Interviewer: The target is the protein ApaG, with this sequence: MDEQWQELKGLSVQVSEVLYVPTLEAPEEKPHPFVYFVDIINDSDEQVTLHGRKWVVREHNGETTVLEGDGIVGQRPVLPPKDRYSYNSYHVLAGSGTACGAFYGVTDSGRRVFVAIPEFGMAVPDWV

The starting design is a 63-residue minibinder: MLIEEYKKGNKIVVIFDVKNAEDFREALRESEELQRELVKEGYRAYYKFDAELKQLTVIFKKQ

Backbone model:
Amino acid sequence: MDEQWQELKGLSVQVSEVLYVPTLEAPEEKPHPFVYFVDIINDSDEQVTLHGRKWVVREHNGETTVLEGDGIVGQRPVLPPKDRYSYNSYHVLAGSGTACGAFYGVTDSGRRVFVAIPEFGMAVPDWV
Amino acid sequence: MLIEEYKKGNKIVVIFDVKNAEDFREALRESEELQRELVKEGYRAYYKFDAELKQLTVIFKKQ
């Protein structure tokens, strides 16, 4: 298959928490770090190896940043059938915004698969 | 959870394991308490998060 990316039934993503952590080092122009916690759940009959990610960060000021590359926080997780992988990382923003995206991988059978990251909010508290 | 604390020169370095949101919140709470104590002694805090190691490092530097 000279294939397009396909969804895999049973492969899903949950973003379980988002924390505003303004004490983290951040660039002057994007001073608002948000730590997020992700579960990638493989409720399929196939083993999946994840090897890439794409993030789309939309700020309320209209700016959009696309972040993509190899690996997930430097890892290439192998998810056996009925297993999950959890990790946390962060985005830095100039103000409030949202994030969405996808993870990319390959099954044991060689199928190229992706899984959508559900949109989640990153709100700078009113008292900032 | 706190996994290491050491002093070297004008710095105090504190490292937390932050595998989940609860660990992260606890590390922030503990570091805030340390900051309140150490700011009285002229320290300023710098926070770094390493997502690969799942570690929060707080460096207190004496001004």
């Amino acid at each position: 298959m000279d294939e397009q990316w396909q969804e895999l039934k049973g492969l899903s993503v949950q973003v379980s928490e988002v924390l505003y952590v303004p004490t983290l080092e951040a660039p002057e122009e994007k001073p608002h770090p948000f730590v997020y916690f992700v579960d990638i759940i493989n409720d399929s009959d196939e083993q999946v190896t994840l090897h890439g990610r794409k993030w789309v960060v939309r700020e309320h000021n209209g700016e959009t940043t696309v972040l993509e590359g190899d690996g997930i926080v430097g890892q290439r997780p192998v998810l056996p059938p009925k297993d999950r992988y959890s990790y946390n990382s962060y985005h830095v923003l100039a103000g409030s915004g949202t994030a969405c995206g996808a993870f990319y991988g390959v099954t044991d059978s060689g199928r190229r698969v992706f899984v959508a990251i559900p949109e989640f909010g990153m709100a700078v508290p009113d008292w900032v | 959870m706190l996994i290491e604390e050491y002093k070297k020169g004008n710095k105090i370095v504190v490292i937390f394991d932050v595998k989940n949101a609860e660990d992260f919140r606890e590390a922030l709470r503990e570091s805030e308490e340390l900051q309140r104590e150490l700011v009285k002694e002229g320290y300023r805090a710098y926070y770094k998060f390493d997502a690969e190691l799942k570690q929060l490092t707080v460096i207190f530097k004496k001004q």

What is the site like?

Designer: On ApaG, strands supply Glu17, Leu19, Val35, Phe37 and the run from Ser86 to Tyr90. Loops add Val21, Thr23, Leu24, Glu25 and Val73 to Gln75. All the structures and binding effects we discuss are computed, not measured. The starting design has no convincing position on the target.

Interviewer: Each mutant builds on the incumbent, the best design so far. Take Ala21 to Lys, in the binder's first helix, with no reliable contacts to go on. What is the expected effect on binding?

Designer: Probably diminished binding. The mutant also fails to settle on the target, so contacts cannot explain the difference.

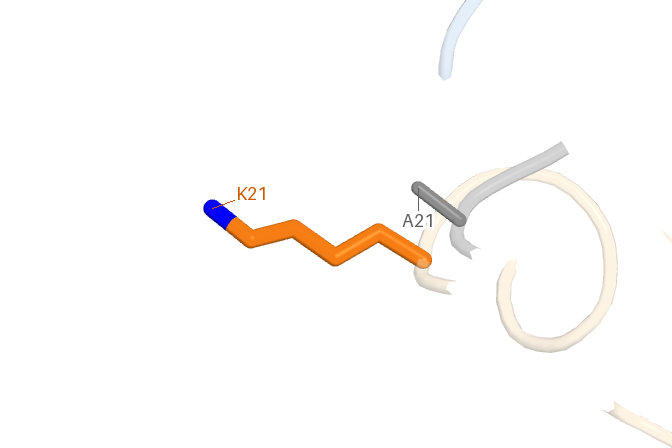
Ala21 to Lys, with the old side chain gray and the new orange; target residues are blue in these close-ups, though none is near enough to appear here. Here and below, any dashes link polar atoms that lie close in one sampled model; the text goes by what most predictions agree on, which may be fewer bonds.

Interviewer: Do Ala21 to Met and Phe24 to Val together, both in that still unplaced helix, make a weaker binder?

Designer: Yes, it is predicted to be weaker. The pose stays uncertain, and neither mutation can be blamed separately.

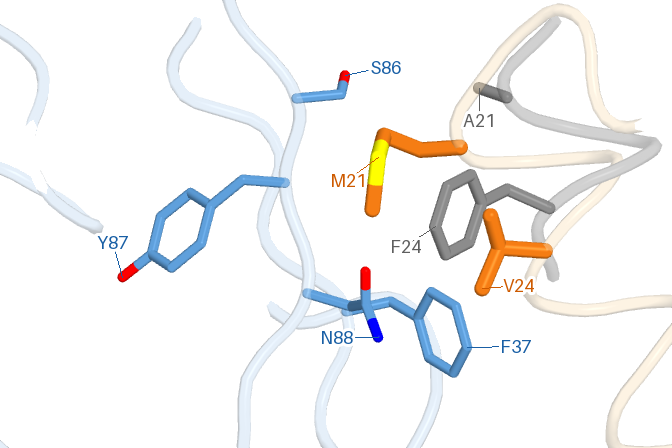
Ala21 to Met and Phe24 to Val, with target Phe37, Ser86, Tyr87 and Asn88.

Interviewer: Asn20 to Thr changes the loop just before the helix, again without established contacts. Which binds more tightly, mutant or incumbent?

Designer: The mutant, by prediction, and it becomes the incumbent. The binder now has a credible pose, though Thr20 only grazes target Phe37. Threonine may help by shaping the start of the helix more than by touching ApaG.

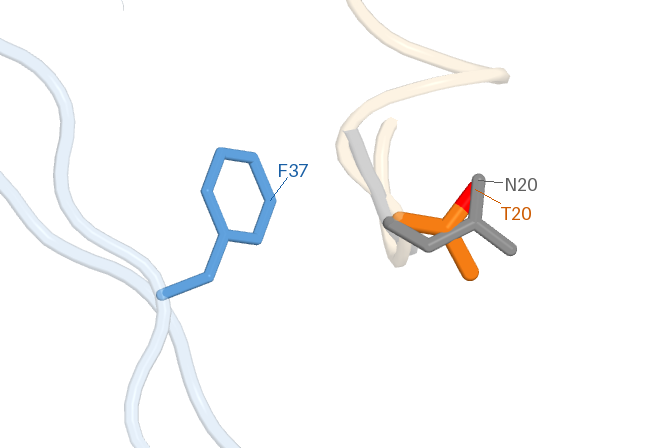
Asn20 to Thr, with target Phe37.

Interviewer: Binder Tyr47, in the third strand, lies against target Thr23 and Leu24 and makes a backbone-to-backbone hydrogen bond with target Glu25. What should we expect from Tyr47 to Met?

Designer: Probably weaker binding. Methionine keeps all those contacts, so they don't explain the loss. A flat ring may cover this loop better than a flexible chain.

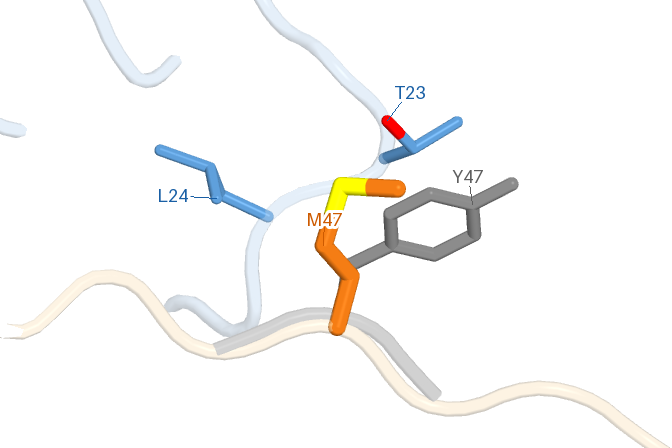
Tyr47 to Met, with target Thr23 and Leu24.

Interviewer: Binder Phe24 nestles among target Leu19, Val21, Val35 and Phe37. Does Phe24 to Leu weaken binding?

Designer: Yes, greatly, in the prediction, and the pose becomes unreliable. Leucine is hydrophobic too, but probably too small to fill this patch.

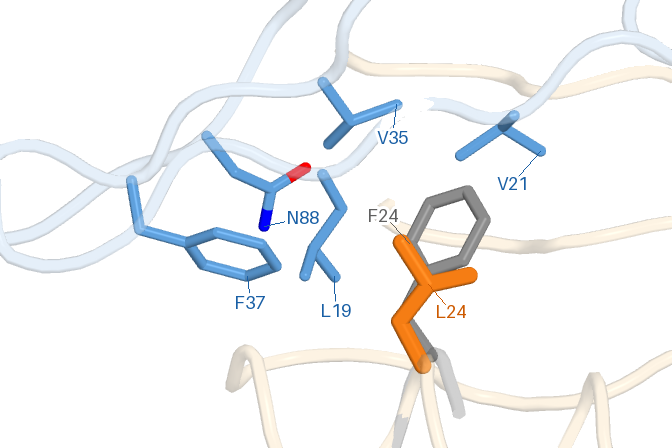
Phe24 to Leu, with target Leu19, Val21, Val35, Phe37 and Asn88.

Interviewer: Compare Phe24 to Tyr, at that same hydrophobic patch, with the incumbent. Which holds more tightly?

Designer: The incumbent, by a wide computed margin. The mutant has no dependable pose. Tyrosine adds only a hydroxyl at the ring's tip, which may land where it has no room or no hydrogen-bond partner.

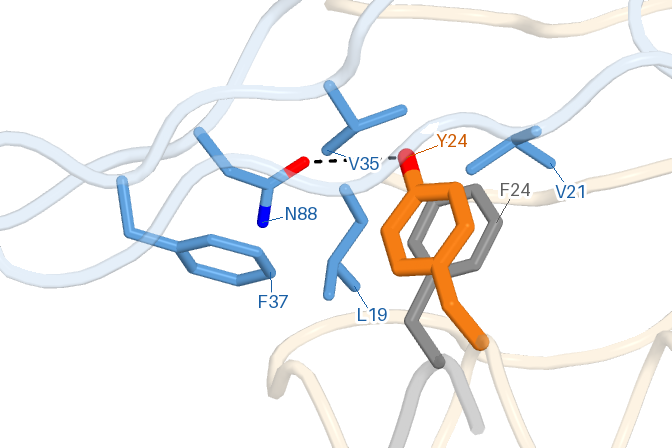
Phe24 to Tyr, with target Leu19, Val21, Val35, Phe37 and Asn88.

Interviewer: Binder Glu52, in a loop, rests on target Val73. What is the likely outcome of Glu52 to Arg?

Designer: Probably unchanged binding, so the incumbent stays. Arginine rests on Val73 as well. The contact seems to use the side chain's carbon stem, with little regard for charge.

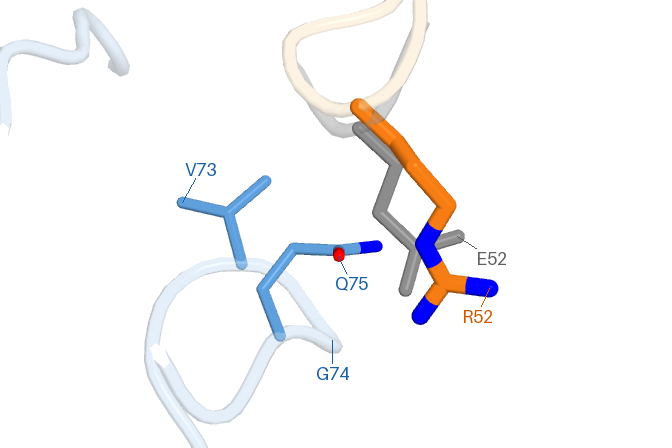
Glu52 to Arg, with target Val73, Gly74 and Gln75.

Interviewer: Binder Ala21 now sits against target Glu17 and Phe37. Does Ala21 to Pro make a weaker binder?

Designer: Yes, weaker as modelled, with no trustworthy pose. Proline is often comfortable in a helix's first turn, so the cause is unclear.

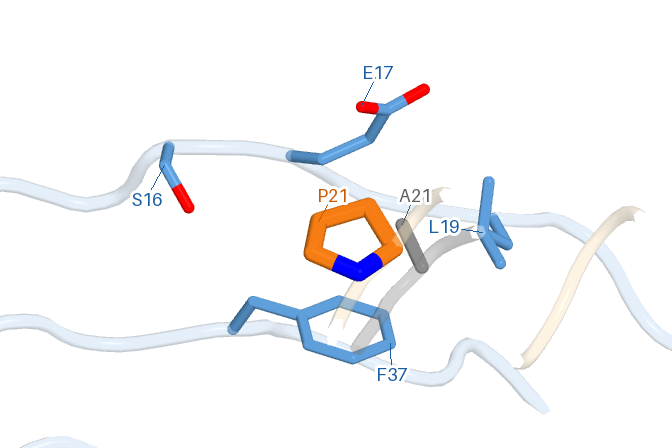
Ala21 to Pro, with target Ser16, Glu17, Leu19 and Phe37.

Interviewer: Now pair Ala21 to Pro with Ala51 to Pro, a binder loop position touching target Ser89. Is the mutant or the incumbent tighter?

Designer: The mutant is predicted to be, and both prolines carry forward. Pro21 keeps alanine's contacts with Glu17 and Phe37, while Pro51 reaches target Val73 and Tyr90 as well as Ser89. Since Pro21 alone did worse, Pro51 makes the difference in this background, perhaps by stiffening the loop and offering more nonpolar surface.

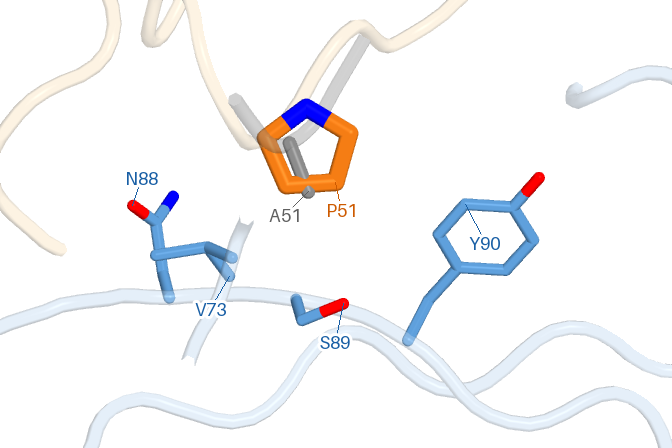
Ala51 to Pro, with target Val73, Asn88, Ser89 and Tyr90.

Interviewer: Binder Arg25 forms a salt bridge with target Glu17, and binder Tyr47 still lies along target Thr23 to Glu25. What is expected of Arg25 to Lys with Tyr47 to Trp?

Designer: Probably improved binding, and both are kept. Lys25 preserves the salt bridge and also leans on target Leu19. Trp47 retains tyrosine's packing and backbone hydrogen bond. The added contact or the broader ring could be responsible, but their effects can't be separated.

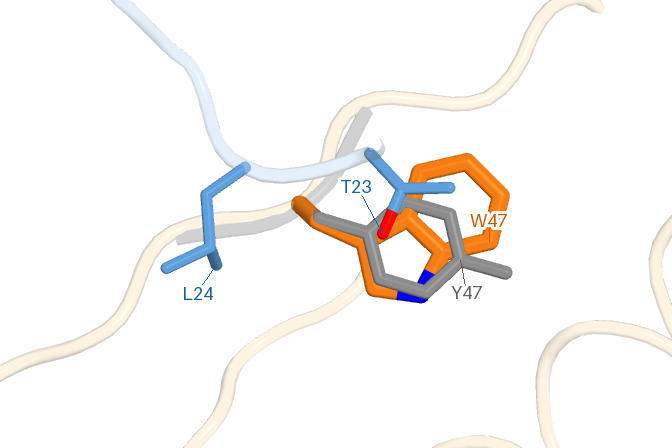
Tyr47 to Trp, with target Thr23 and Leu24.

Interviewer: With binder Lys25 touching target Glu17 and Leu19, does Lys25 to Glu weaken binding?

Designer: Yes, the prediction is far weaker, with no stable placement. Reversing the charge presumably turns the attraction to Glu17 into repulsion.

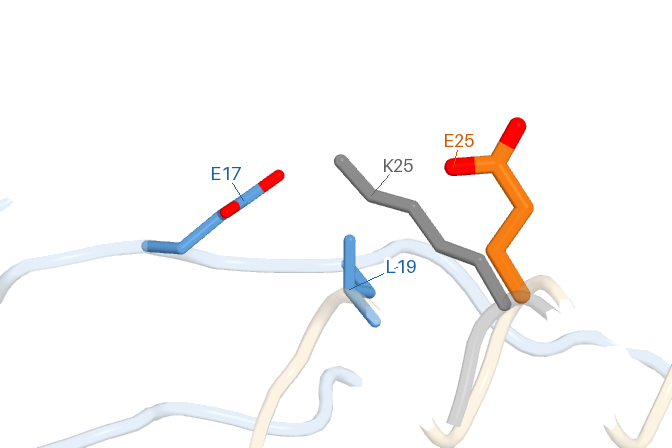
Lys25 to Glu, with target Glu17 and Leu19.

Interviewer: Consider Phe24 to Tyr in this newer background, where the binder's phenylalanine still contacts target Leu19, Val21, Val35 and Phe37. Which design binds more tightly?

Designer: The incumbent, by far, according to the model. The pose again becomes uncertain. The same result in two backgrounds suggests that the hydroxyl itself fits poorly.

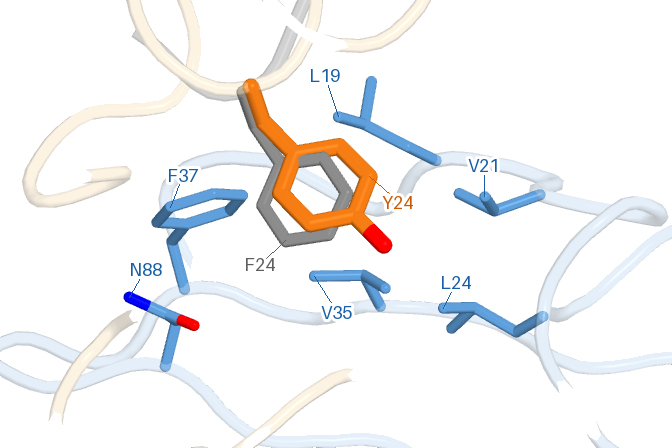
Phe24 to Tyr, with target Leu19, Val21, Leu24, Val35, Phe37 and Asn88.

Interviewer: One helical turn along, binder Leu28 meets target Val21. What would Leu28 to Lys be expected to do?

Designer: Probably reduce binding. Lysine still touches Val21, and binder Lys48 gains a contact with target Glu25, but that isn't enough. Lysine's carbon stem is likely an imperfect substitute for leucine's branched, nonpolar side chain.

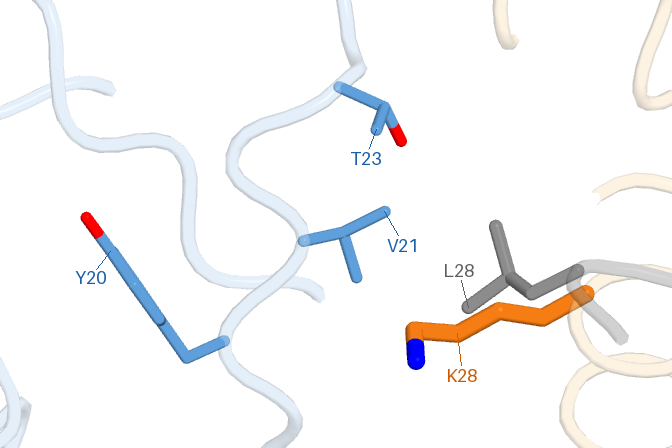
Leu28 to Lys, with target Tyr20, Val21 and Thr23.

Interviewer: Binder Lys19, in a loop, brushes target Phe37 and Asn88, while Pro51 contacts target Val73, Ser89 and Tyr90. Do Lys19 to Ser and Pro51 to Asn together weaken binding?

Designer: Yes, sharply, in the computed ranking, and no clear pose remains. Losing proline's rigidity and packing is a plausible cause, but Ser19 may contribute too.

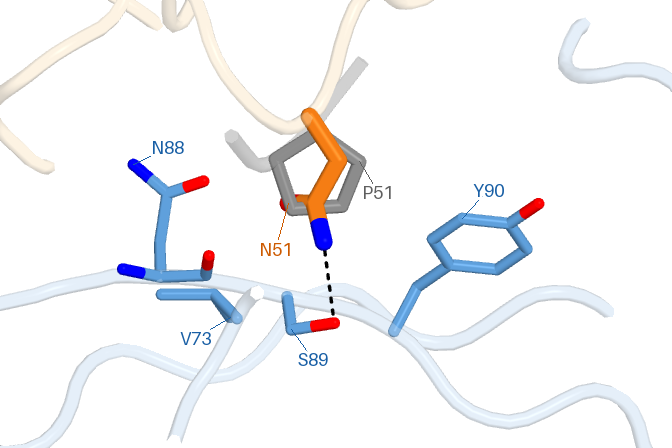
Pro51 to Asn, with target Val73, Asn88, Ser89 and Tyr90.

Interviewer: Binder Lys48, in the third strand, only skims target Leu24 and Glu25. Which is tighter, the Lys48 to Pro mutant or the incumbent?

Designer: The incumbent is predicted to be much tighter, and the mutant has no secure pose. Proline lacks a backbone NH and tends to distort strands. Here it could disturb its neighbours, binder Trp47 and Phe49, which both lie on the target.

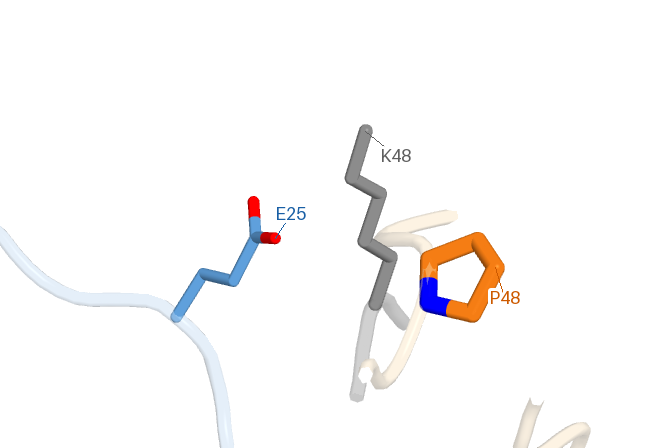
Lys48 to Pro, with target Glu25.

Interviewer: That Phe49 contacts target Leu24, Val35, Asn88, Ser89 and Tyr90. What is the outlook for Phe49 to His?

Designer: Probably much poorer binding, with the pose no longer dependable. Histidine keeps a ring, but a smaller, more polar one, which likely suits this enclosed spot badly.

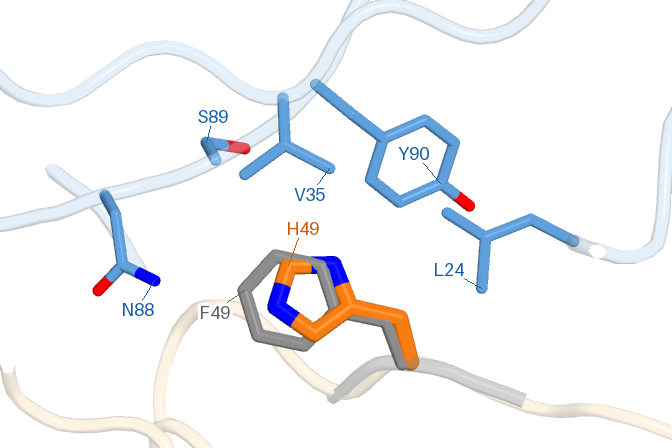
Phe49 to His, with target Leu24, Val35, Asn88, Ser89 and Tyr90.

Interviewer: Back to binder Leu28, against target Val21. Does Leu28 to Asp make a weaker binder?

Designer: Yes, far weaker by prediction, and it cannot be placed reliably. Aspartate lacks even lysine's long stem, puts a charge near the valine and is poor at forming helices. Any of these could explain the steeper fall.

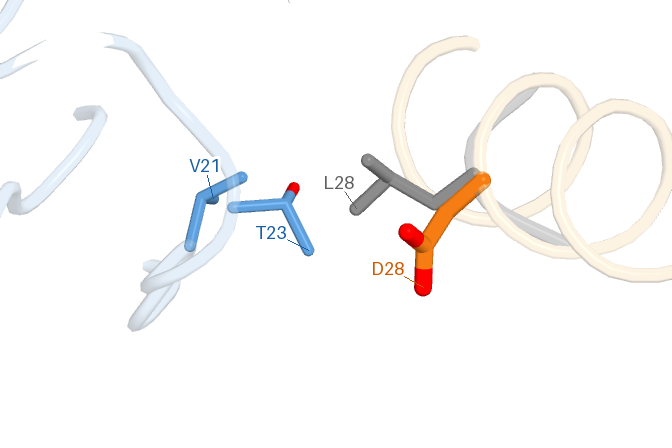
Leu28 to Asp, with target Val21 and Thr23.

Interviewer: Binder Tyr46, in the third strand, has no consistent contact with ApaG. Compare Tyr46 to Arg with the incumbent: which binds more tightly?

Designer: The mutant is expected to, and it takes over. Arg46 lies against target Glu25 and forms a salt bridge with it. The gain probably comes from engaging the side chain of a residue whose backbone binder Trp47 already holds.

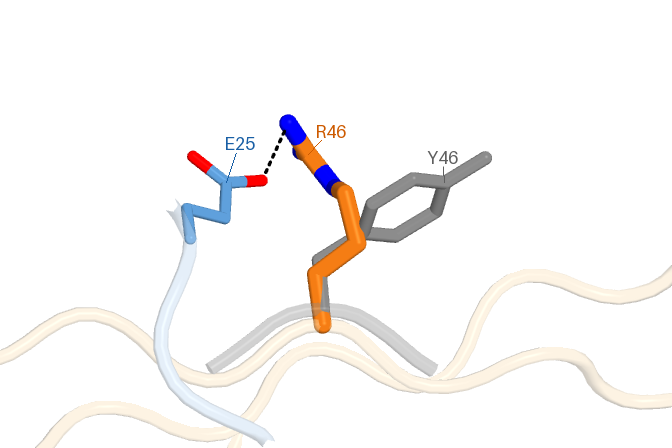
Tyr46 to Arg, with target Glu25.

Interviewer: Binder Phe24 remains among target Leu19, Val21, Val35 and Phe37. What is the expected result of Phe24 to Trp?

Designer: Probably stronger binding, and it is kept. Trp24 contacts target Leu19, Leu24, Val35 and Phe37, giving up Val21, and hydrogen-bonds to target Asn88. Elsewhere, binder Lys25 loses its contact with Leu19, and binder Phe49 its contact with Val35. The larger ring seems to fill the patch better, and its NH apparently finds a partner where tyrosine's differently placed hydroxyl could not.

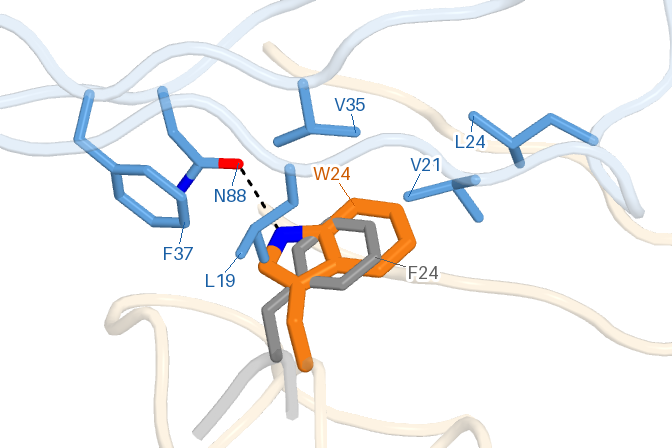
Phe24 to Trp, with target Leu19, Val21, Leu24, Val35, Phe37 and Asn88.

Interviewer: Which design is best overall?

Designer: That Trp24 mutant, which also carries Thr20, Pro21, Lys25, Arg46, Trp47 and Pro51. It is predicted to bind far better than the start, with a confidently modelled interface. Its sequence is: MLIEEYKKGNKIVVIFDVKTPEDWKEALRESEELQRELVKEGYRARWKFDPELKQLTVIFKKQ

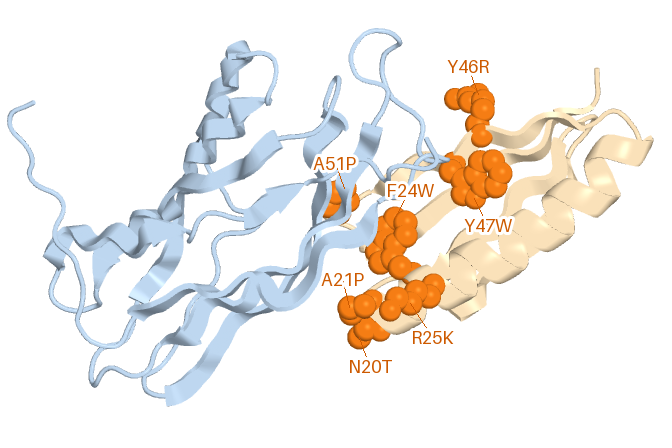
The final complex, with the target pale blue, the binder pale orange and side chains that differ from the start as orange spheres.

Interviewer: So what does ApaG want from a binder?

Designer: The predictions favor two large aromatic anchors. Binder position 24, best as tryptophan, covers the patch around target Leu19, Val35 and Phe37 and bonds to Asn88. Binder Phe49 sits between target Leu24 and the Asn88 to Tyr90 stretch. Beside them, the models prefer leucine at binder position 28 against target Val21, and an aromatic at 47, whose backbone pairs with target Glu25. Binder Val18 adds a backbone hydrogen bond to target Asn88.

Around that core, they favor positive charges at binder positions 25 and 46, facing target Glu17 and Glu25 respectively. Thr20 is favored ahead of the helix, and Pro51 against target Val73, Ser89 and Tyr90, with Pro21 succeeding only in its company. Binder position 52 accepts either charge tried.

On the binder, the predictions argue against leucine or tyrosine at 24, histidine at 49, methionine at 47, a negative charge at 25, either charge at 28, and proline within the strand at 48.